# A nanobody against a bacterial DUF2203 family protein

This site on a bacterial DUF2203 family protein mixes leucines and isoleucines with charged side chains and exposed backbone, across helices, strands and loops. A binder that displaces water here has to make up for the polar interactions it takes away. All structures and binding effects below are computed, not measured.

Target sequence: MRVFTLKEARDLLVKIKPIAEDIRHKKEELRNLYEELNAQEDELEQMYVKTRIKELEAQIKRHLARIEELGGVIKGLDPLLVDFLSEHNGRYIWLCWKEDEETIMYWHELNEGFAGRRPVEELEESETLF

Starting nanobody: EVQLVESGGGLVQAGGSLRLSCVASGIKIYLYRMAWYRQPPGNERDWVATILLEITKYADSVKGRFTVSRDNAKNTLYLQMNSLEPEDTATYYCWDGQNGIWGQGTLVTVSS

A model of the two together, with the target as the first chain:
């Protein structure tokens, strides 16, 4: 698995953000299709909706594969969370990006998730505090 | 608040099957990276299986015997465990990889 500096991960966001925006639109369509499926009683219409769901999920899957090929790890889709493995003071951490954030502003421990996010400024301060 | 509640554990003979369930609240599991882990007695927690949309991955030790799936209407994650072996004895945990949230666990005991 690749290890990224904060700068490397932030530079990759230029390529990831357009993919993430398309995923955002497709997630909204997917939510609508699941609502339609739950409300539909006609068997033929249900099959049609299920087919559209499968096609949309496949499109999202291809986008996720593109992000992972770039080195991001997908942690979830609601919201879209992309983590990058990084190293700080001899230990591994996650640099964490959420789809509405301008850049990577947060990190968390390997064993934590979104709720454990802390500002990346802590990494710089730790390096300067000896 | 995200909550994960596992069920379906129990005592089963070697060669048998069980289906574990994990009912989620506070999230829509079809958009989350969900996983099953297990902790054998006296050992560390080991990854078993992961699902995100239709993408599934399995640990080598369970590949071909276990199947992870979901039911979106019930917001429930499943682990179908077939051809159980005594080495599968563990407490099984559901995990929300996005938020880092664990369920309480359900004990599976496989007797010879």

Numbering is sequential along each chain, not by an antibody scheme. Substitutions are always in the binder, and each mutant is compared with the reference, the best design so far.

## The CDR loops across the site

The first mutant changes tyrosine 30 to isoleucine, isoleucine 55 to lysine and glycine 100 to leucine. The original residues respectively contact target Tyr34, lie against target Lys61 and graze target Gly113. The modelled interface is less stable. No reliable pose emerges, so the cause is unclear.

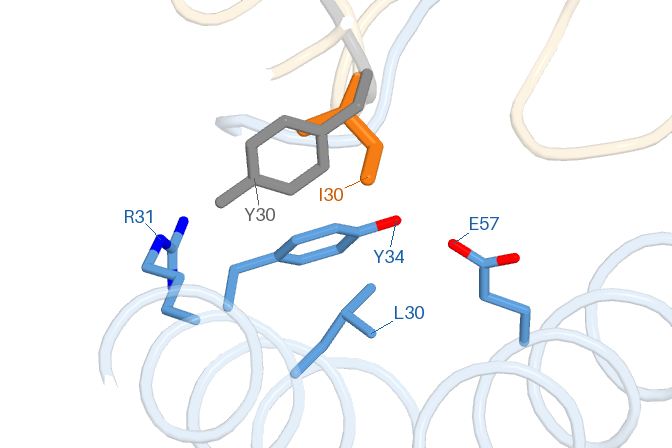
Tyrosine 30 to isoleucine, overlaid on the reference pose, with the old side chain gray, the new one orange and target Leu30, Arg31, Tyr34 and Glu57 blue. Dashes in these pictures mark polar contacts in a single prediction; the discussion ignores those that don't recur across predictions.

Next come leucine 31 to tyrosine, asparagine 99 to isoleucine and glycine 100 to alanine. Binder Leu31 rests on target Leu77 and Asp78, sharing a backbone hydrogen bond with the former, while the other two skim the loop around target Gly113. This form is predicted to grip less tightly, and its placement is too uncertain to say why.

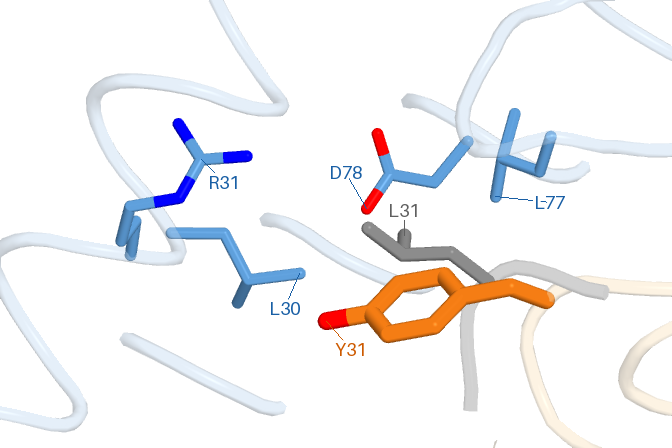
Leucine 31 to tyrosine, with target Leu30, Arg31, Leu77 and Asp78.

Another mutant combines tyrosine 30 to threonine, leucine 52 to isoleucine and glutamine 98 to threonine. The tyrosine meets target Tyr34, the leucine meets target Ile74 and Leu77, and the glutamine hydrogen-bonds to the target backbone at Gly76 through Pro79 and at Phe114. The computed hold is looser. Without a dependable pose, none of the three can be singled out.

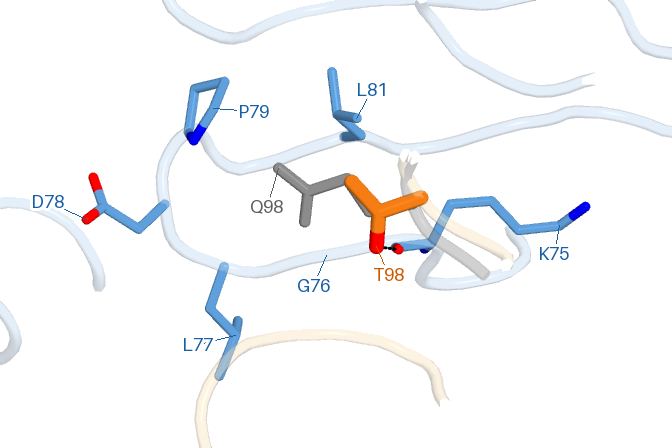
Glutamine 98 to threonine, with target Lys75 through Pro79 and Leu81.

Arginine 33 to methionine is paired with glutamine 98 to arginine, replacing that same glutamine and an arginine that contacts target Lys75 and bonds to the backbone of target Ile74. Binding is expected to be poorer. Lost hydrogen bonds could contribute, but there is no trustworthy pose to check.

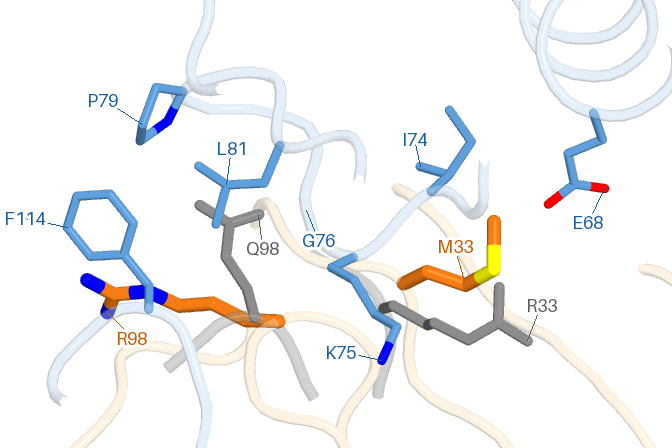
Glutamine 98 to arginine and arginine 33 to methionine, with target Glu68, Ile74, Lys75 and Phe114.

## The helices and the neighbouring loop

Tyrosine 30 to phenylalanine removes the hydroxyl from the ring lying against target Tyr34. Predicted affinity is about the same, and the starting design remains the reference. Phenylalanine keeps the contact, suggesting that the hydroxyl adds little in this background.

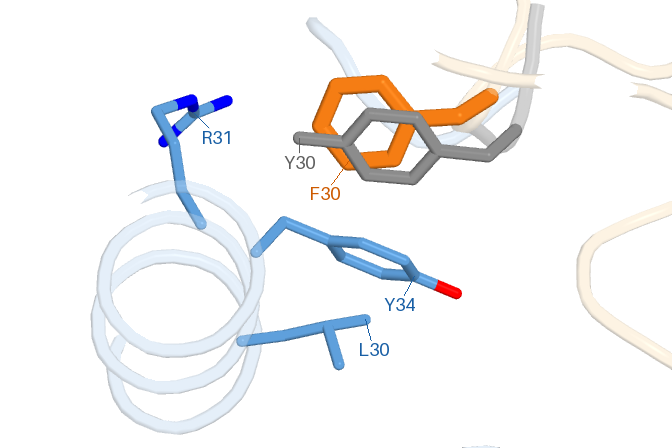
Tyrosine 30 to phenylalanine, with target Leu30, Arg31 and Tyr34.

Leucine 53 to phenylalanine enlarges a side chain touching target Ile60 and Leu77. The mutant is predicted to bind better and becomes the reference. The ring keeps both partners and adds target Glu57, Lys61 and Leu64, while binder Tyr30 gains a hydrogen bond to target Glu57. Broader nonpolar burial probably outweighs the contacts lost at binder Leu52 and Gln98.

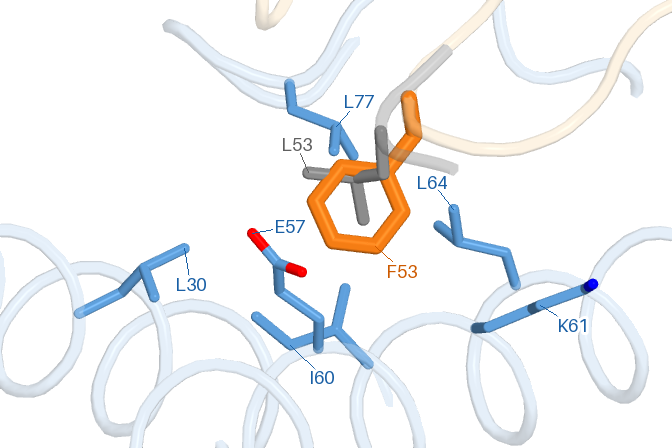
Leucine 53 to phenylalanine, with target Glu57, Ile60, Lys61, Leu64 and Leu77.

Leucine 31 to tryptophan alters the residue resting on target Leu77 and Asp78. The modelled interface is far more stable, and the substitution is carried forward. Tryptophan preserves those contacts and the backbone bond, and reaches target Lys27 and Arg31, whose long cationic side chains plausibly suit an indole. Aromaticity alone may not suffice, since tyrosine here belonged to a poorer triple mutant.

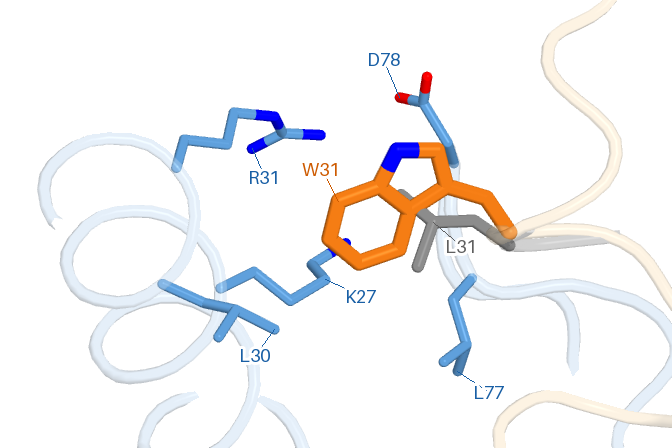
Leucine 31 to tryptophan, with target Lys27, Arg31, Leu77 and Asp78.

## The strand edge and its surroundings

Tyrosine 32 to lysine comes with glycine 97 to threonine. The tyrosine bonds to the backbone of target Asp78, and the glycine just brushes target Lys75. This form is predicted to grip less tightly. Lysine keeps the bond and threonine presses on target Lys75, but binder Gln98 loses its own bond to target Asp78, perhaps through crowding.

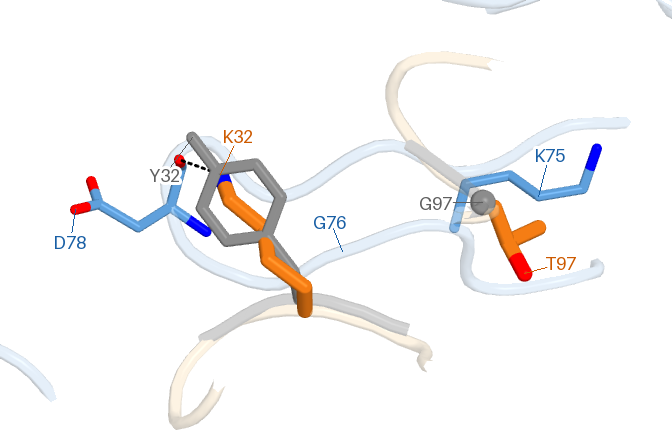
Tyrosine 32 to lysine and glycine 97 to threonine, with target Lys75, Gly76 and Asp78.

Those two contacts are probed again by tyrosine 32 to phenylalanine and glycine 97 to arginine, alongside phenylalanine 53 to leucine, which replaces the ring spanning target Leu30, Glu57, Ile60, Leu64 and Leu77. The computed hold is far looser. Binder Phe32 touches target Asp78 without a hydrogen bond, the leucine reaches only target Ile60 and Leu77, and the arginine puts positive charge beside target Lys75. Each could contribute, despite contacts regained elsewhere.

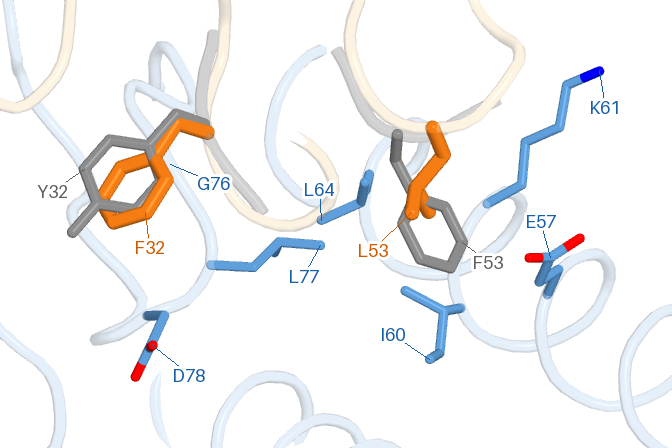
Phenylalanine 53 to leucine and tyrosine 32 to phenylalanine, with target Ile60, Leu64, Leu77 and Asp78.

Glycine 97 to alanine accompanies glutamine 98 to phenylalanine. The glycine grazes target Lys75, while the glutamine touches target Leu81 and bonds to the backbone of target Asp78 and Phe114. Binding is expected to be far better, and both substitutions are kept. The ring lies against target Lys75, Pro79, Leu81 and Phe114, with the backbone bond to the last intact. Alanine makes only glancing contact, so ring burial is the likelier cause, though the two changes are not separated here.

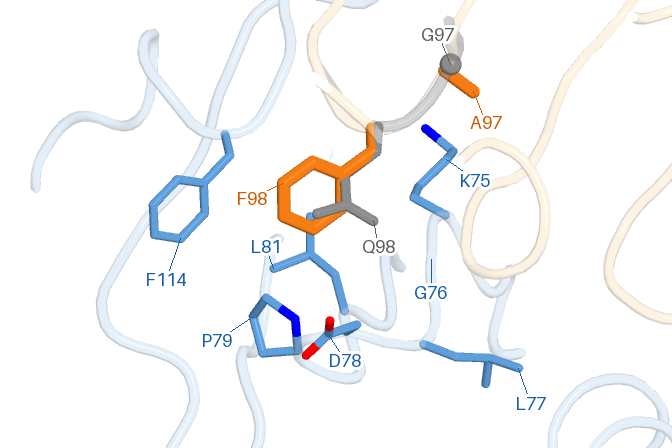
Glutamine 98 to phenylalanine and glycine 97 to alanine, with target Lys75, Pro79, Leu81 and Phe114.

Arginine 33 to glutamate reverses the charge of a residue that now forms a salt bridge with target Glu68 and bonds to the backbone of target Ile74 and Lys75. Predicted affinity is far lower. Glutamate forms a salt bridge with target Lys75, but the links to target Glu68 and Ile74 vanish, and binder Phe53 and Phe98 lose some packing. Negative charge near target Glu68 may be responsible.

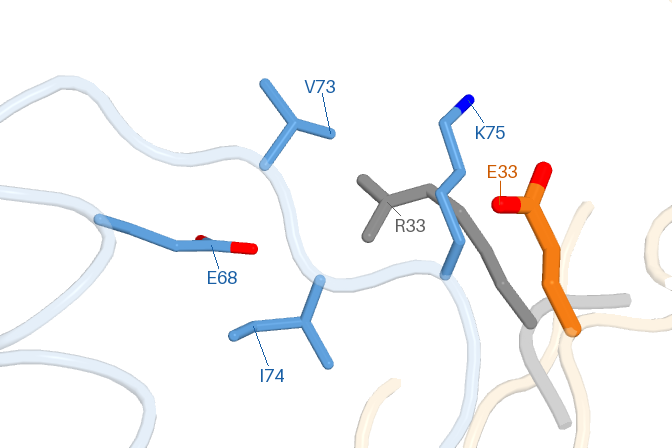
Arginine 33 to glutamate, with target Glu68, Val73, Ile74 and Lys75.

## The charged residues and nonpolar patches

One mutant joins lysine 28 to aspartate, tyrosine 32 to asparagine and glutamate 54 to glycine. The lysine has no consistent partner, the tyrosine contacts and bonds to target Asp78, and the glutamate sits near target Glu57. It is predicted to bind better and becomes the reference. Aspartate stays unengaged, asparagine skims target Lys75 and Gly76, and glycine grazes target Lys61. Binder Leu52 gains target Leu64, while binder Trp31 loses target Arg31. Relief of repulsion between the glutamates is plausible but not isolated.

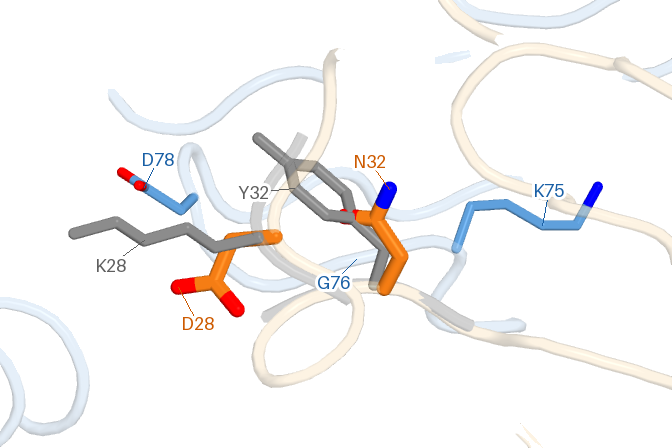
Tyrosine 32 to asparagine and lysine 28 to aspartate, with target Lys75, Gly76 and Asp78.

Leucine 52 to asparagine and phenylalanine 53 to tyrosine alter neighbours that cover a patch including target Ile60, Leu64, Ile74 and Leu77. The modelled interface is less stable. Asparagine trades its predecessor's packing for a bond to the backbone of target Ile74, and tyrosine gains target Lys61 but loses target Leu30. Binder Tyr30 and Ile55 also shed contacts. The patch seems to prefer nonpolar partners.

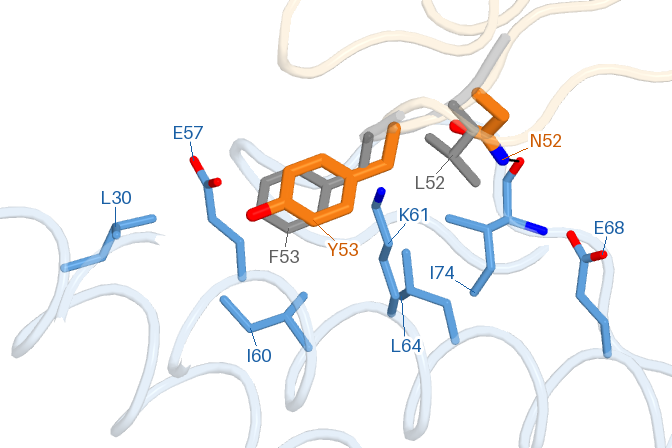
Phenylalanine 53 to tyrosine and leucine 52 to asparagine, with target Leu30, Ile60, Leu64 and Ile74.

Arginine 33 to serine and glycine 100 to alanine replace the partner of target Glu68 and a residue skimming target Asn111 through Gly113. This form is predicted to grip about as tightly, so the reference stays. Serine retains the packing and backbone bond with target Lys75, and alanine meets target Glu112. The salt bridge appears dispensable, unless alanine compensates for it.

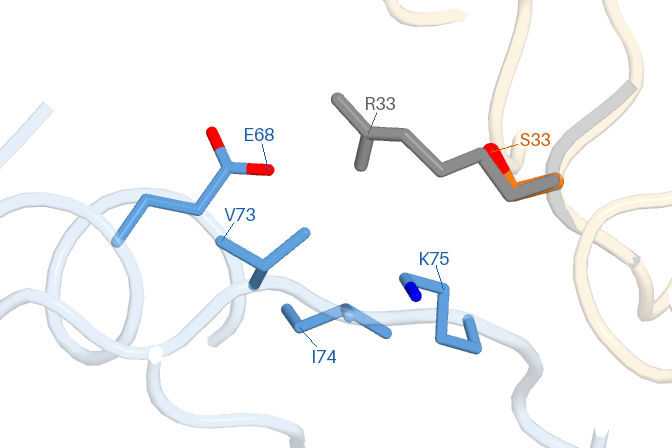
Arginine 33 to serine, with target Glu68, Val73, Ile74 and Lys75.

Tryptophan 31 to leucine, phenylalanine 53 to leucine and phenylalanine 98 to glutamine restore starting residues where rings reach target Lys27, Leu64 and Pro79, respectively. The computed hold is far looser. All three of those contacts disappear, among others, although glutamine makes additional backbone bonds. This supports a collective role for the rings without ranking them.

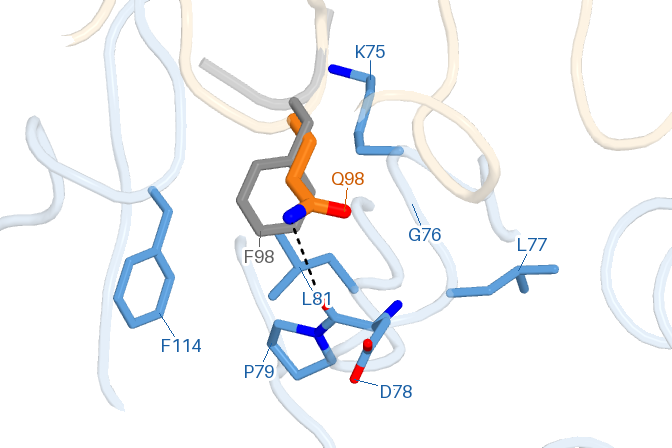
Phenylalanine 98 to glutamine, with target Lys75, Asp78, Pro79, Leu81 and Phe114.

Tyrosine 30 to leucine is combined with leucine 52 to glutamate. The tyrosine lies against target Leu30 and Tyr34 and bonds to target Glu57, while binder Leu52 covers target Leu64 and Ile74. Binding is expected to be poorer. The new leucine finds no lasting contact, and glutamate keeps target Ile74 but approaches target Glu68. Lost packing and repulsion may both matter.

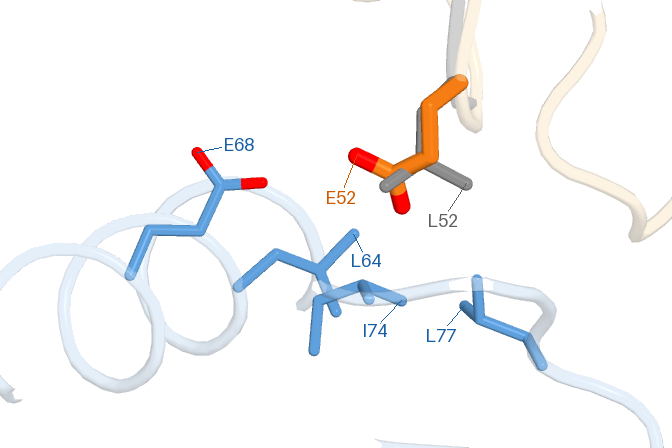
Leucine 52 to glutamate, with target Leu64, Glu68, Ile74 and Leu77.

## The whole interface

The best design carries Asp28, Trp31, Asn32, Phe53, Gly54, Ala97 and Phe98. It is predicted to bind far better than the starting nanobody, with a confidently modelled interface.

Final sequence: EVQLVESGGGLVQAGGSLRLSCVASGIDIYWNRMAWYRQPPGNERDWVATILFGITKYADSVKGRFTVSRDNAKNTLYLQMNSLEPEDTATYYCWDAFNGIWGQGTLVTVSS

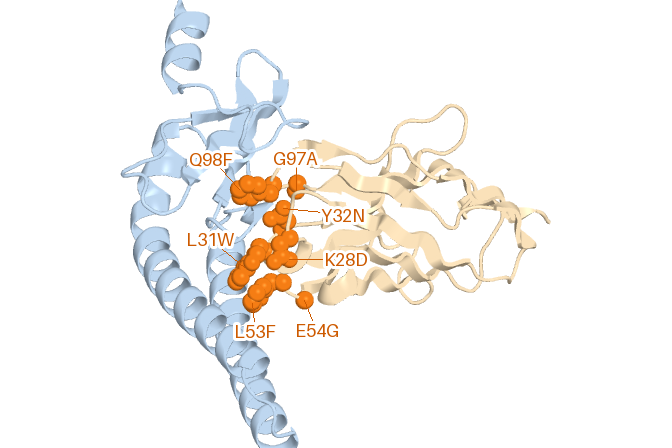
The final complex, with the target pale blue, the binder pale orange and side chains that differ from the start as orange spheres.

The predictions favor three aromatic anchors on the binder: Trp31 against target Lys27, Leu77 and Asp78, Phe53 on the patch around target Ile60 and Leu64, and Phe98 among target Pro79, Leu81 and Phe114. Backbone hydrogen bonds join binder positions 31, 33 and 98 to target Leu77, Lys75 and Phe114, respectively.

Around these anchors, the favored binder has an aromatic ring at 30, nonpolar side chains at 52 and 55, and small neutral residues at 54 and 97, though this evidence comes mostly from combined substitutions. Binder Arg33 and Lys57 pair with target Glu68, but serine at 33 appears tolerable alongside Ala100.

The predictions argue most strongly against removing the three rings together or placing glutamate at 33. More tentatively, they disfavor polar residues at 52 and bulk or positive charge at 97, beside target Lys75.